The starting design is a nanobody modelled against a type II toxin-antitoxin system YafQ family toxin from Pseudomonas aeruginosa.

Nanobody: QVQLVESGGGLVQPRGSLRLSCAASGFTISDNVISWYRQAPGKEREMVSTILPILDLTNYSDSVKGRFTISRDNAKNTVYLHMNSLKPEDTAVYYCNASSPGRLPWGQGTQVTVSS

Target: MNREAVLHEQFKRELHNEKQAGRDLTKLKQAMQILSQGGVLPFEYCDGPLVSGQGSHTCVVGIGLHLIYKVDVEMGWVVFARLGSSSIFE

The predicted pose of the binder on its target:
Amino acid sequence: MNREAVLHEQFKRELHNEKQAGRDLTKLKQAMQILSQGGVLPFEYCDGPLVSGQGSHTCVVGIGLHLIYKVDVEMGWVVFARLGSSSIFE
Amino acid sequence: QVQLVESGGGLVQPRGSLRLSCAASGFTISDNVISWYRQAPGKEREMVSTILPILDLTNYSDSVKGRFTISRDNAKNTVYLHMNSLKPEDTAVYYCNASSPGRLPWGQGTQVTVSS
């Protein structure tokens, strides 16, 4: 285990909303597990940098479901910032 | 008052077991990342286990994987660390805390001593 998992307050609200909608969160759980263990996501997550996010990444964790996260190397954290449809990019 | 209180430590023989408790008051553990840490004398505090609020995702350091189990009881607002197959190198003060942004001041911790 190589990174402390940190949940942004907005991520917590968005996660709550996805749970209430009955979303299958298995792929999200797998992504969070890999990232919390110090890994990098496999290519099938379509992981890439978020241009305006200053080191943030975006990836696909379900049908129409996107995750924004950031690895803080200095603190040893992975910050889970946003979860939702493509509207989280607007 | 918002706090996490550690308990359940003690003196055990090698290969023994203990259950540590992390009781929360003033906030709800079910929506938060809760982690167990330990600090042996002269060493830095290290994270040993974490539980995330996503399908009860759990992670463990390599040193405790397979021997320790973290769990959550939302009705009691408490996180547990079940420690099995204890070794002298597990001797430390154990702490629990939420991760940022909900990080709290560190508590007093609970001492676990495994006799050699």
């Amino acid at each position: 285990m190589n990174r402390e998992a940190v949940l942004h307050e907005q991520f917590k609200r968005e996660l709550h909303n996805e749970k209430q909608a009955g979303r299958d969160l298995t792929k999200l759980k797998q992504a969070m597990q890999i990232l919390s263990q110090g890994g990098v996501l496999p290519f099938e997550y379509c992981d890439g940098p978020l241009v305006s996010g200053q080191g943030s990444h975006t990836c696909v964790v379900g049908i129409g479901l996107h995750l924004i996260y950031k690895v803080d190397v200095e603190m040893g954290w992975v910050v889970f910032a946003r979860l939702g449809s493509s509207s989280i990019f607007e | 008052q918002v706090q996490l209180v550690e308990s359940g430590g003690g003196l055990v023989q090698p290969r023994g077991s203990l259950r540590l408790s992390c009781a929360a008051s003033g906030f709800t553990i079910s929506d938060n990342v809760i982690s167990w840490y330990r600090q042996a004398p002269g060493k830095e505090r290290e994270m040993v286990s974490t539980i995330l609020p996503i399908l009860d995702l759990t992670n463990y350091s390599d040193s405790v994987k397979g021997r320790f189990t973290i769990s959550r009881d939302n009705a009691k607002n408490t996180v547990y660390l079940h420690m099995n197959s204890l070794k002298p190198e597990d001797t430390a003060v154990y702490y629990c805390n939420a991760s940022s942004p909900g990080r709290l001041p560190w508590g007093q911790g609970t001492q676990v001593t495994v006799s050699s």

Numbering runs sequentially along each chain, not by an antibody scheme. In CDR2, the binder's I54, L55 and L57 lie against the target surface around L25, K29 and M32. CDR1 reaches target L7 and K12, while CDR3 meets the strand bearing target E4 and A5, where binder R103 forms a salt bridge with E4.

All structures and binding changes here are computed, not measured. Each mutant carries substitutions in the binder and is compared with the reference, the best design so far.

What does L52->K/S99->A do to the starting design?

Prediction: It is expected to hurt greatly. In the reference, L52 rests on target A5, whose backbone hydrogen-bonds with binder S99. The mutant cannot be placed reliably. A charge at a nonpolar contact may be costly, but the two substitutions cannot be separated.

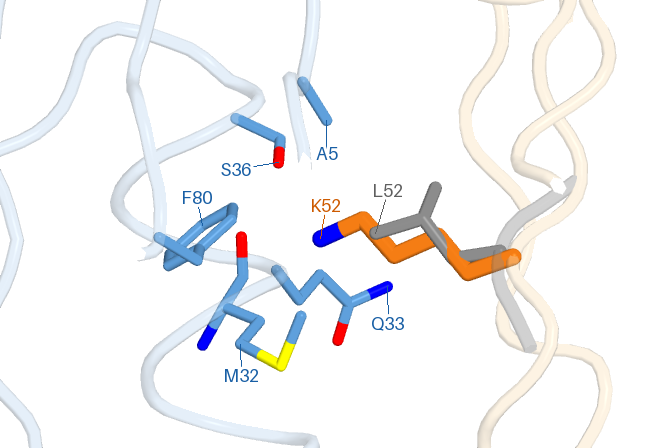
L52->K laid onto the earlier design's pose, with the old side chain gray, the new one orange, and target residues including A5, M32 and S36 blue. Dashes in these pictures mark polar contacts in a single prediction; the text follows the consensus of the predictions, so the two can differ.

How does N32->P/S99->R fare?

Prediction: Predicted affinity is far lower. Binder N32 originally hydrogen-bonds to target K12, and S99 sits against target E4. No dependable arrangement emerges for the mutant, so nothing shows that arginine can pair with that nearby glutamate.

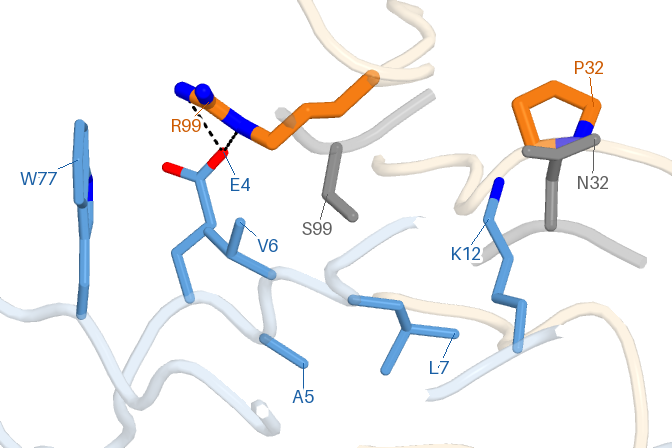
N32->P/S99->R beside target E4, A5 and K12.

What follows from N59->D/S100->T?

Prediction: The modelled interface deteriorates sharply. D59 keeps the hydrogen bond to target Q37 and adds packing there and on target M1, but T100 gives up serine's contact with target W77. Elsewhere the binder loses its hydrogen bonds to target K29 and A5 and its salt bridge to E4, suggesting that modest substitutions can disturb the whole fit.

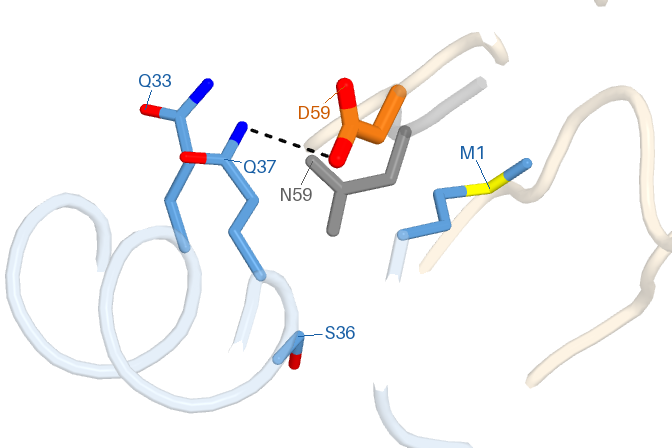
N59->D with target M1, Q33 and Q37.

How does CDR2 respond to L55->F/L57->P?

Prediction: This is a much poorer predicted binder. The leucines cover target L25, K29, M32 and Q33 in the reference, whereas the mutant's position is uncertain. A bulky ring or a constrained backbone could spoil the fit against this helix.

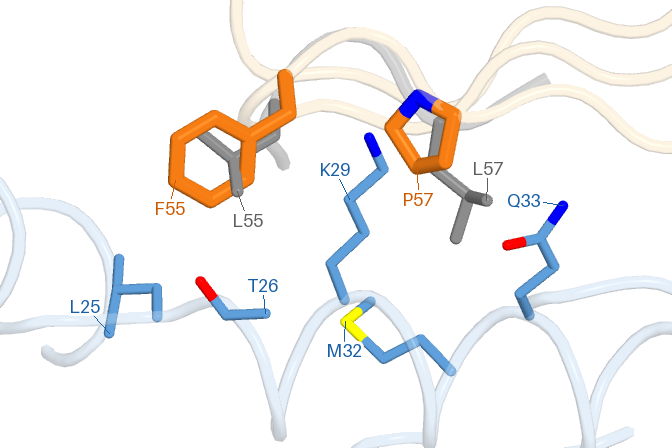
L55->F/L57->P near target L25, K29, M32 and Q33.

What happens with D31->S/L55->N?

Prediction: The mutant is expected to be a far weaker binder. D31 only grazes target K12, while L55 lies against target L25 and K29. Replacing that nonpolar leucine with an amide seems the likelier cause, though there is no trustworthy mutant complex to check.

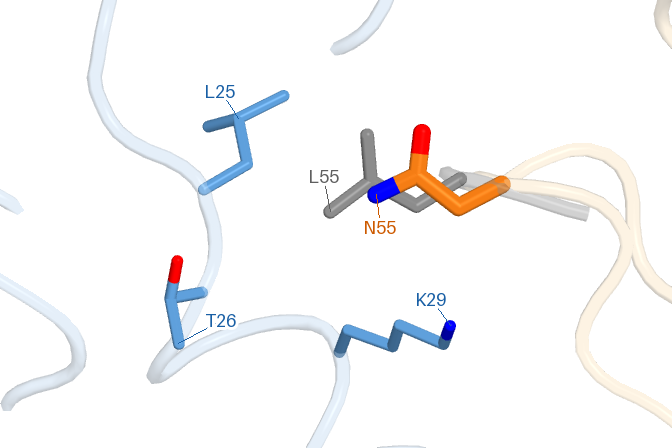
L55->N next to target L25, T26 and K29.

What is the effect of V33->W/L57->E/P101->L?

Prediction: Predicted affinity drops steeply. In the reference, V33 contacts target L7, L57 lies on the target helix around M32, and P101 brushes target V6. The mutant finds no convincing placement. Crowding by tryptophan and a charge in place of leucine are both plausible causes.

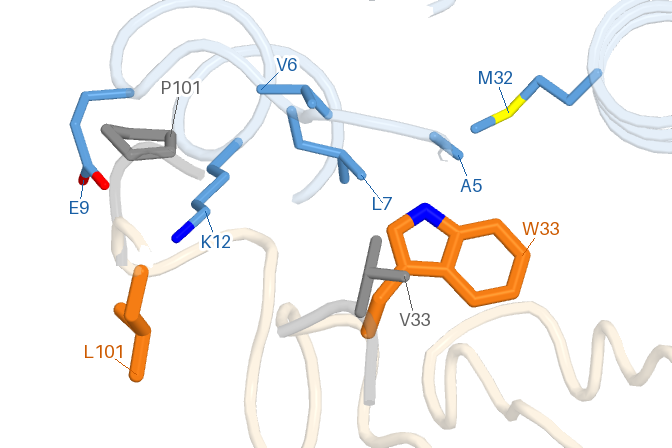
V33->W/P101->L with target V6, L7 and K12.

How does N32->F/S99->R compare?

Prediction: It is expected to hurt severely. The side chains that hydrogen-bond to target K12 and A5 are both replaced, and the new contacts cannot be read with confidence. Both mutants containing R99 fare badly, hinting that arginine is too large here, but both also alter binder position 32.

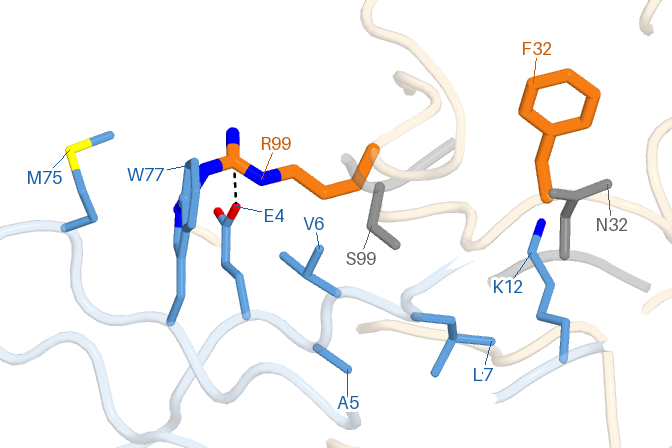
N32->F/S99->R among target E4, A5, K12 and W77.

What comes of L55->M/L57->F/S100->L?

Prediction: A much weaker binder is expected. The original residues touch target L25, the helix around K29, and W77, while the mutant has no well-defined binding mode. All the replacements are hydrophobic, so that property alone appears insufficient, and shape probably matters too.

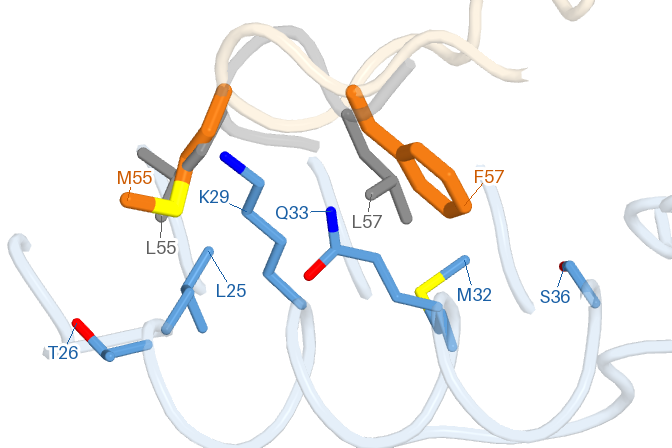
L55->M/L57->F beside target L25, K29, M32 and Q33.

Where does P53->I/S99->P lead?

Prediction: The modelled interface improves, and this mutant becomes the reference. I53 gives up proline's packing on target L7 and its backbone hydrogen bond to target K19. P99 stays against target E4 but loses the hydrogen bond to A5.

The surroundings rearrange: binder D31 gains a hydrogen bond to target H16, binder Y37 meets target E4, and binder L52 shifts from target A5 to M32, while binder I54 leaves target K29 and M32. The benefit may come from this reseating, though neither substitution can be credited alone.

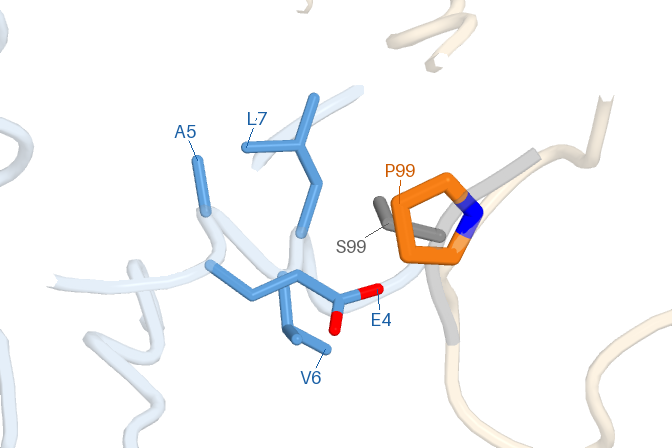
S99->P alongside target E4, A5, V6 and L7.

What does N32->Y/D56->Q/N59->S do to this reference?

Prediction: It gives a far poorer predicted binder. The original residues hydrogen-bond to target K12, K29 and Q37 respectively, D56 through backbone. Serine may be too short to reach Q37, or tyrosine too bulky near K12, but the mutant's placement is too doubtful to tell.

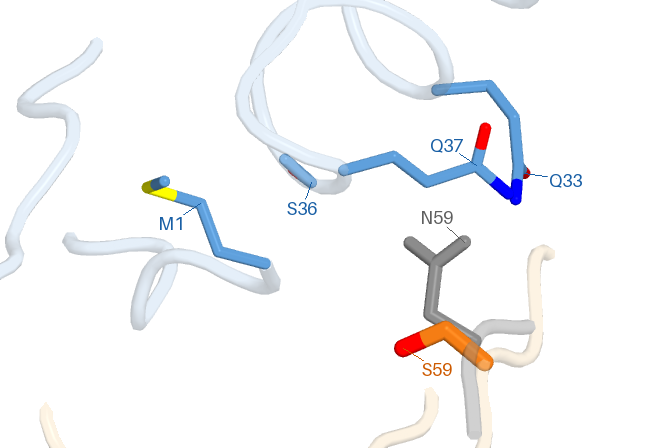
N59->S near target Q33, S36 and Q37.

How does I34->V/L52->I/L104->P fare?

Prediction: Predicted affinity is higher, and all three substitutions carry forward. I52 keeps leucine's contact with target M32 and adds A5. Binder D31 gains a backbone hydrogen bond to target K12, and binder L55 moves from target L25 to M32. Binder positions 34 and 104 make no lasting target contact before or after. Isoleucine's branching may fit better, although indirect effects of the other substitutions remain possible.

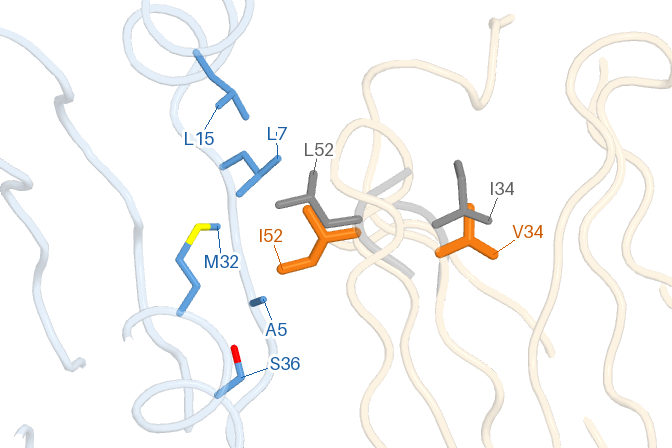
I34->V/L52->I with target A5, L7 and M32.

What follows from N32->H/G102->K?

Prediction: The pair is expected to help, and both join the reference. H32 only skims target K12, to which asparagine was hydrogen-bonded, and binder position 102 has no steady partner on the target either way. The contacts do not explain the gain.

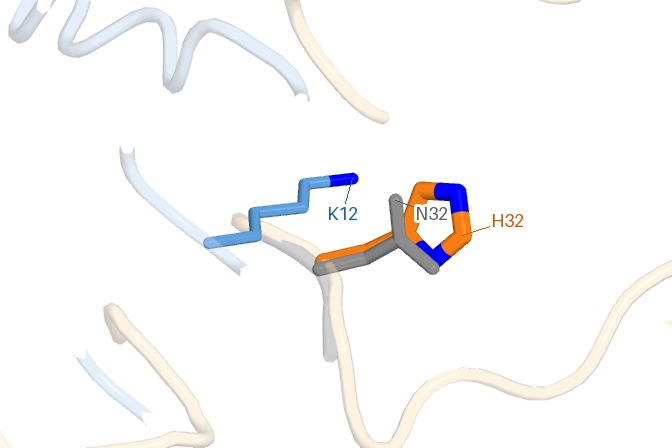
N32->H beside target K12.

What happens with L55->F/L57->W/S100->I?

Prediction: The modelled interface deteriorates greatly. F55 retains target L15 and M32 but loses both packing and a backbone hydrogen bond with K29. W57 trades target Q33 for L28, and I100, like serine, hardly touches the target. Binder M47 and I52 also leave target E4 and A5, as though the larger rings displace the binder from the strand.

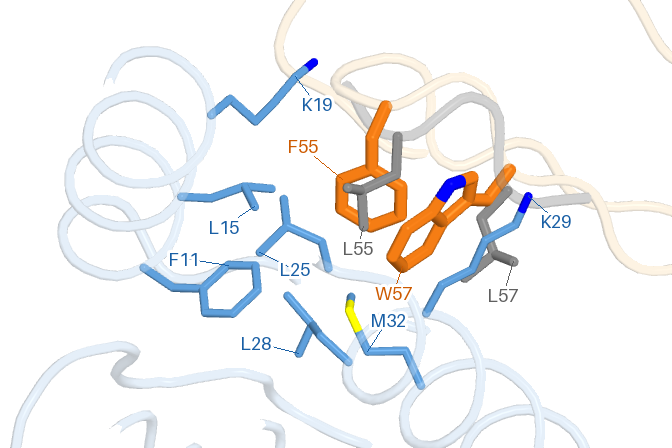
L55->F/L57->W among target L15, L28, K29 and M32.

How does I52->L/L57->T/S100->R compare?

Prediction: This mutant is expected to be a much weaker binder. L52 touches target M32 instead of A5 and L7. T57 keeps target Q33 but loses K29 and M32, and R100 only brushes target V6. Thinner packing on both strand and helix is the likely cost.

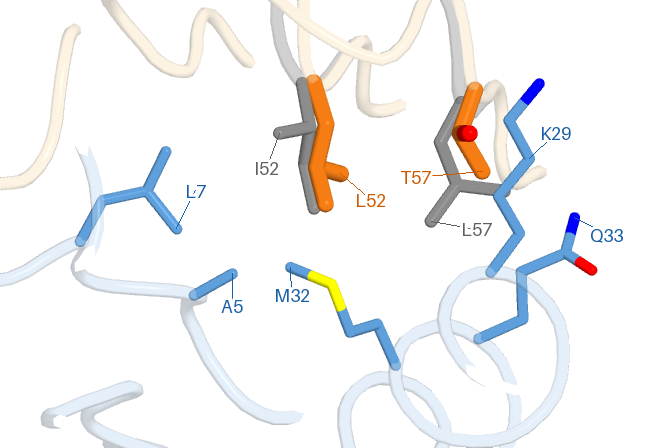
I52->L/L57->T with target A5, L7, K29, M32 and Q33.

What is the effect of I54->L/L57->D?

Prediction: Predicted affinity is much lower. L54 holds target L15 and the backbone hydrogen bond to K19 but loses K12. D57 scarcely reaches target K29, M32 and Q33, which leucine covered, and binder I52 and P101 lose target A5 and V6. A short, charged aspartate seems a poor stand-in for leucine's nonpolar surface.

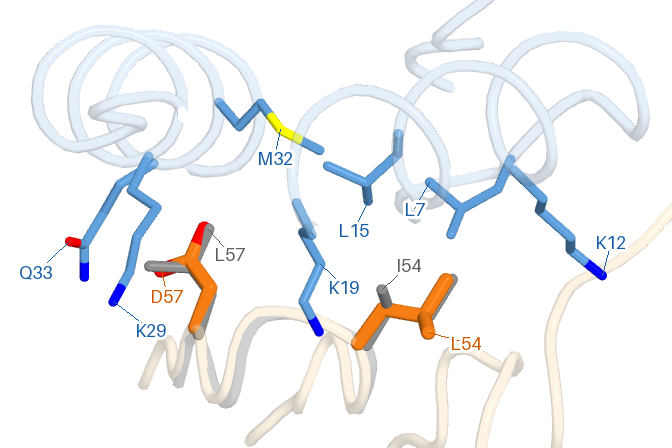
I54->L/L57->D near target K12, L15, K19, K29 and M32.

What comes of L57->D/N59->T?

Prediction: It is expected to hurt, though less than the previous mutant. D57 touches target K29 and hydrogen-bonds to Q33 but loses M32. T59 stays against target Q33 without asparagine's hydrogen bonds to Q33 and Q37, and binder I52 again loses target A5. The new polar contact apparently does not repay these losses.

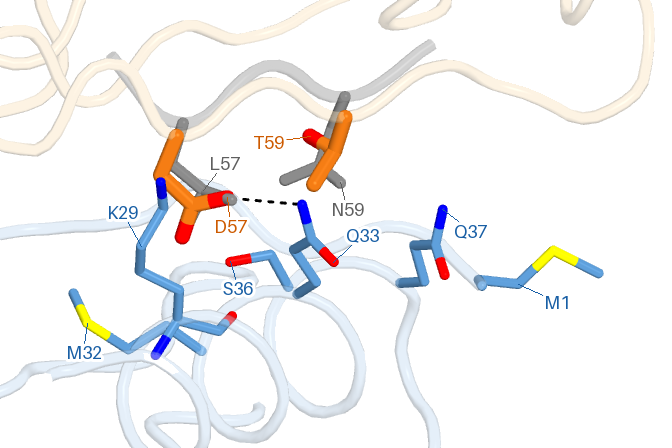
L57->D/N59->T beside target K29, M32, Q33 and Q37.

The best design overall carries N32->H/I34->V/L52->I/P53->I/S99->P/G102->K/L104->P. It is a far better predicted binder than the start, with a confidently modelled interface.

Final sequence: QVQLVESGGGLVQPRGSLRLSCAASGFTISDHVVSWYRQAPGKEREMVSTIIIILDLTNYSDSVKGRFTISRDNAKNTVYLHMNSLKPEDTAVYYCNAPSPKRPPWGQGTQVTVSS

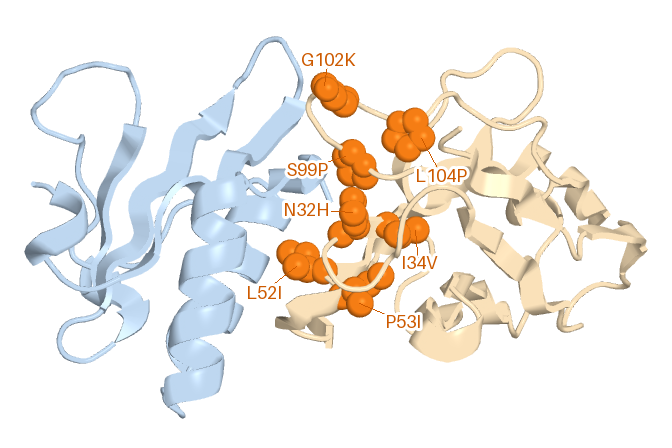
The whole final complex, with the target pale blue, the binder pale orange, and side chains that differ from the start as orange spheres.

For this target, the predictions favor branched aliphatic side chains at the center of the interface. Binder V33 and I52 cover target A5 and L7, binder I54 lies on target K12 and L15, and binder L55 and L57 share target K29 and M32.

Around that center they favor specific polar partners. Binder N59 offers an amide to target Q33 and Q37, while backbone hydrogen bonds link binder D31, I54, L55 and T58 to target K12, K19, K29 and Q33 respectively. Target E4 receives a salt bridge from binder R103, a hydrogen bond from Y37, and packing from M47 and P99, with binder P101 resting on target V6.

The predictions disfavor aromatic or polar replacements for binder L55 and L57, charge at 52 or 57, arginine at 99, and replacing N59. Because every mutant combines substitutions, these are patterns rather than isolated effects. Overall, the favored designs can spare an individual hydrogen bond, but they keep close packing on the target's strand and helices together.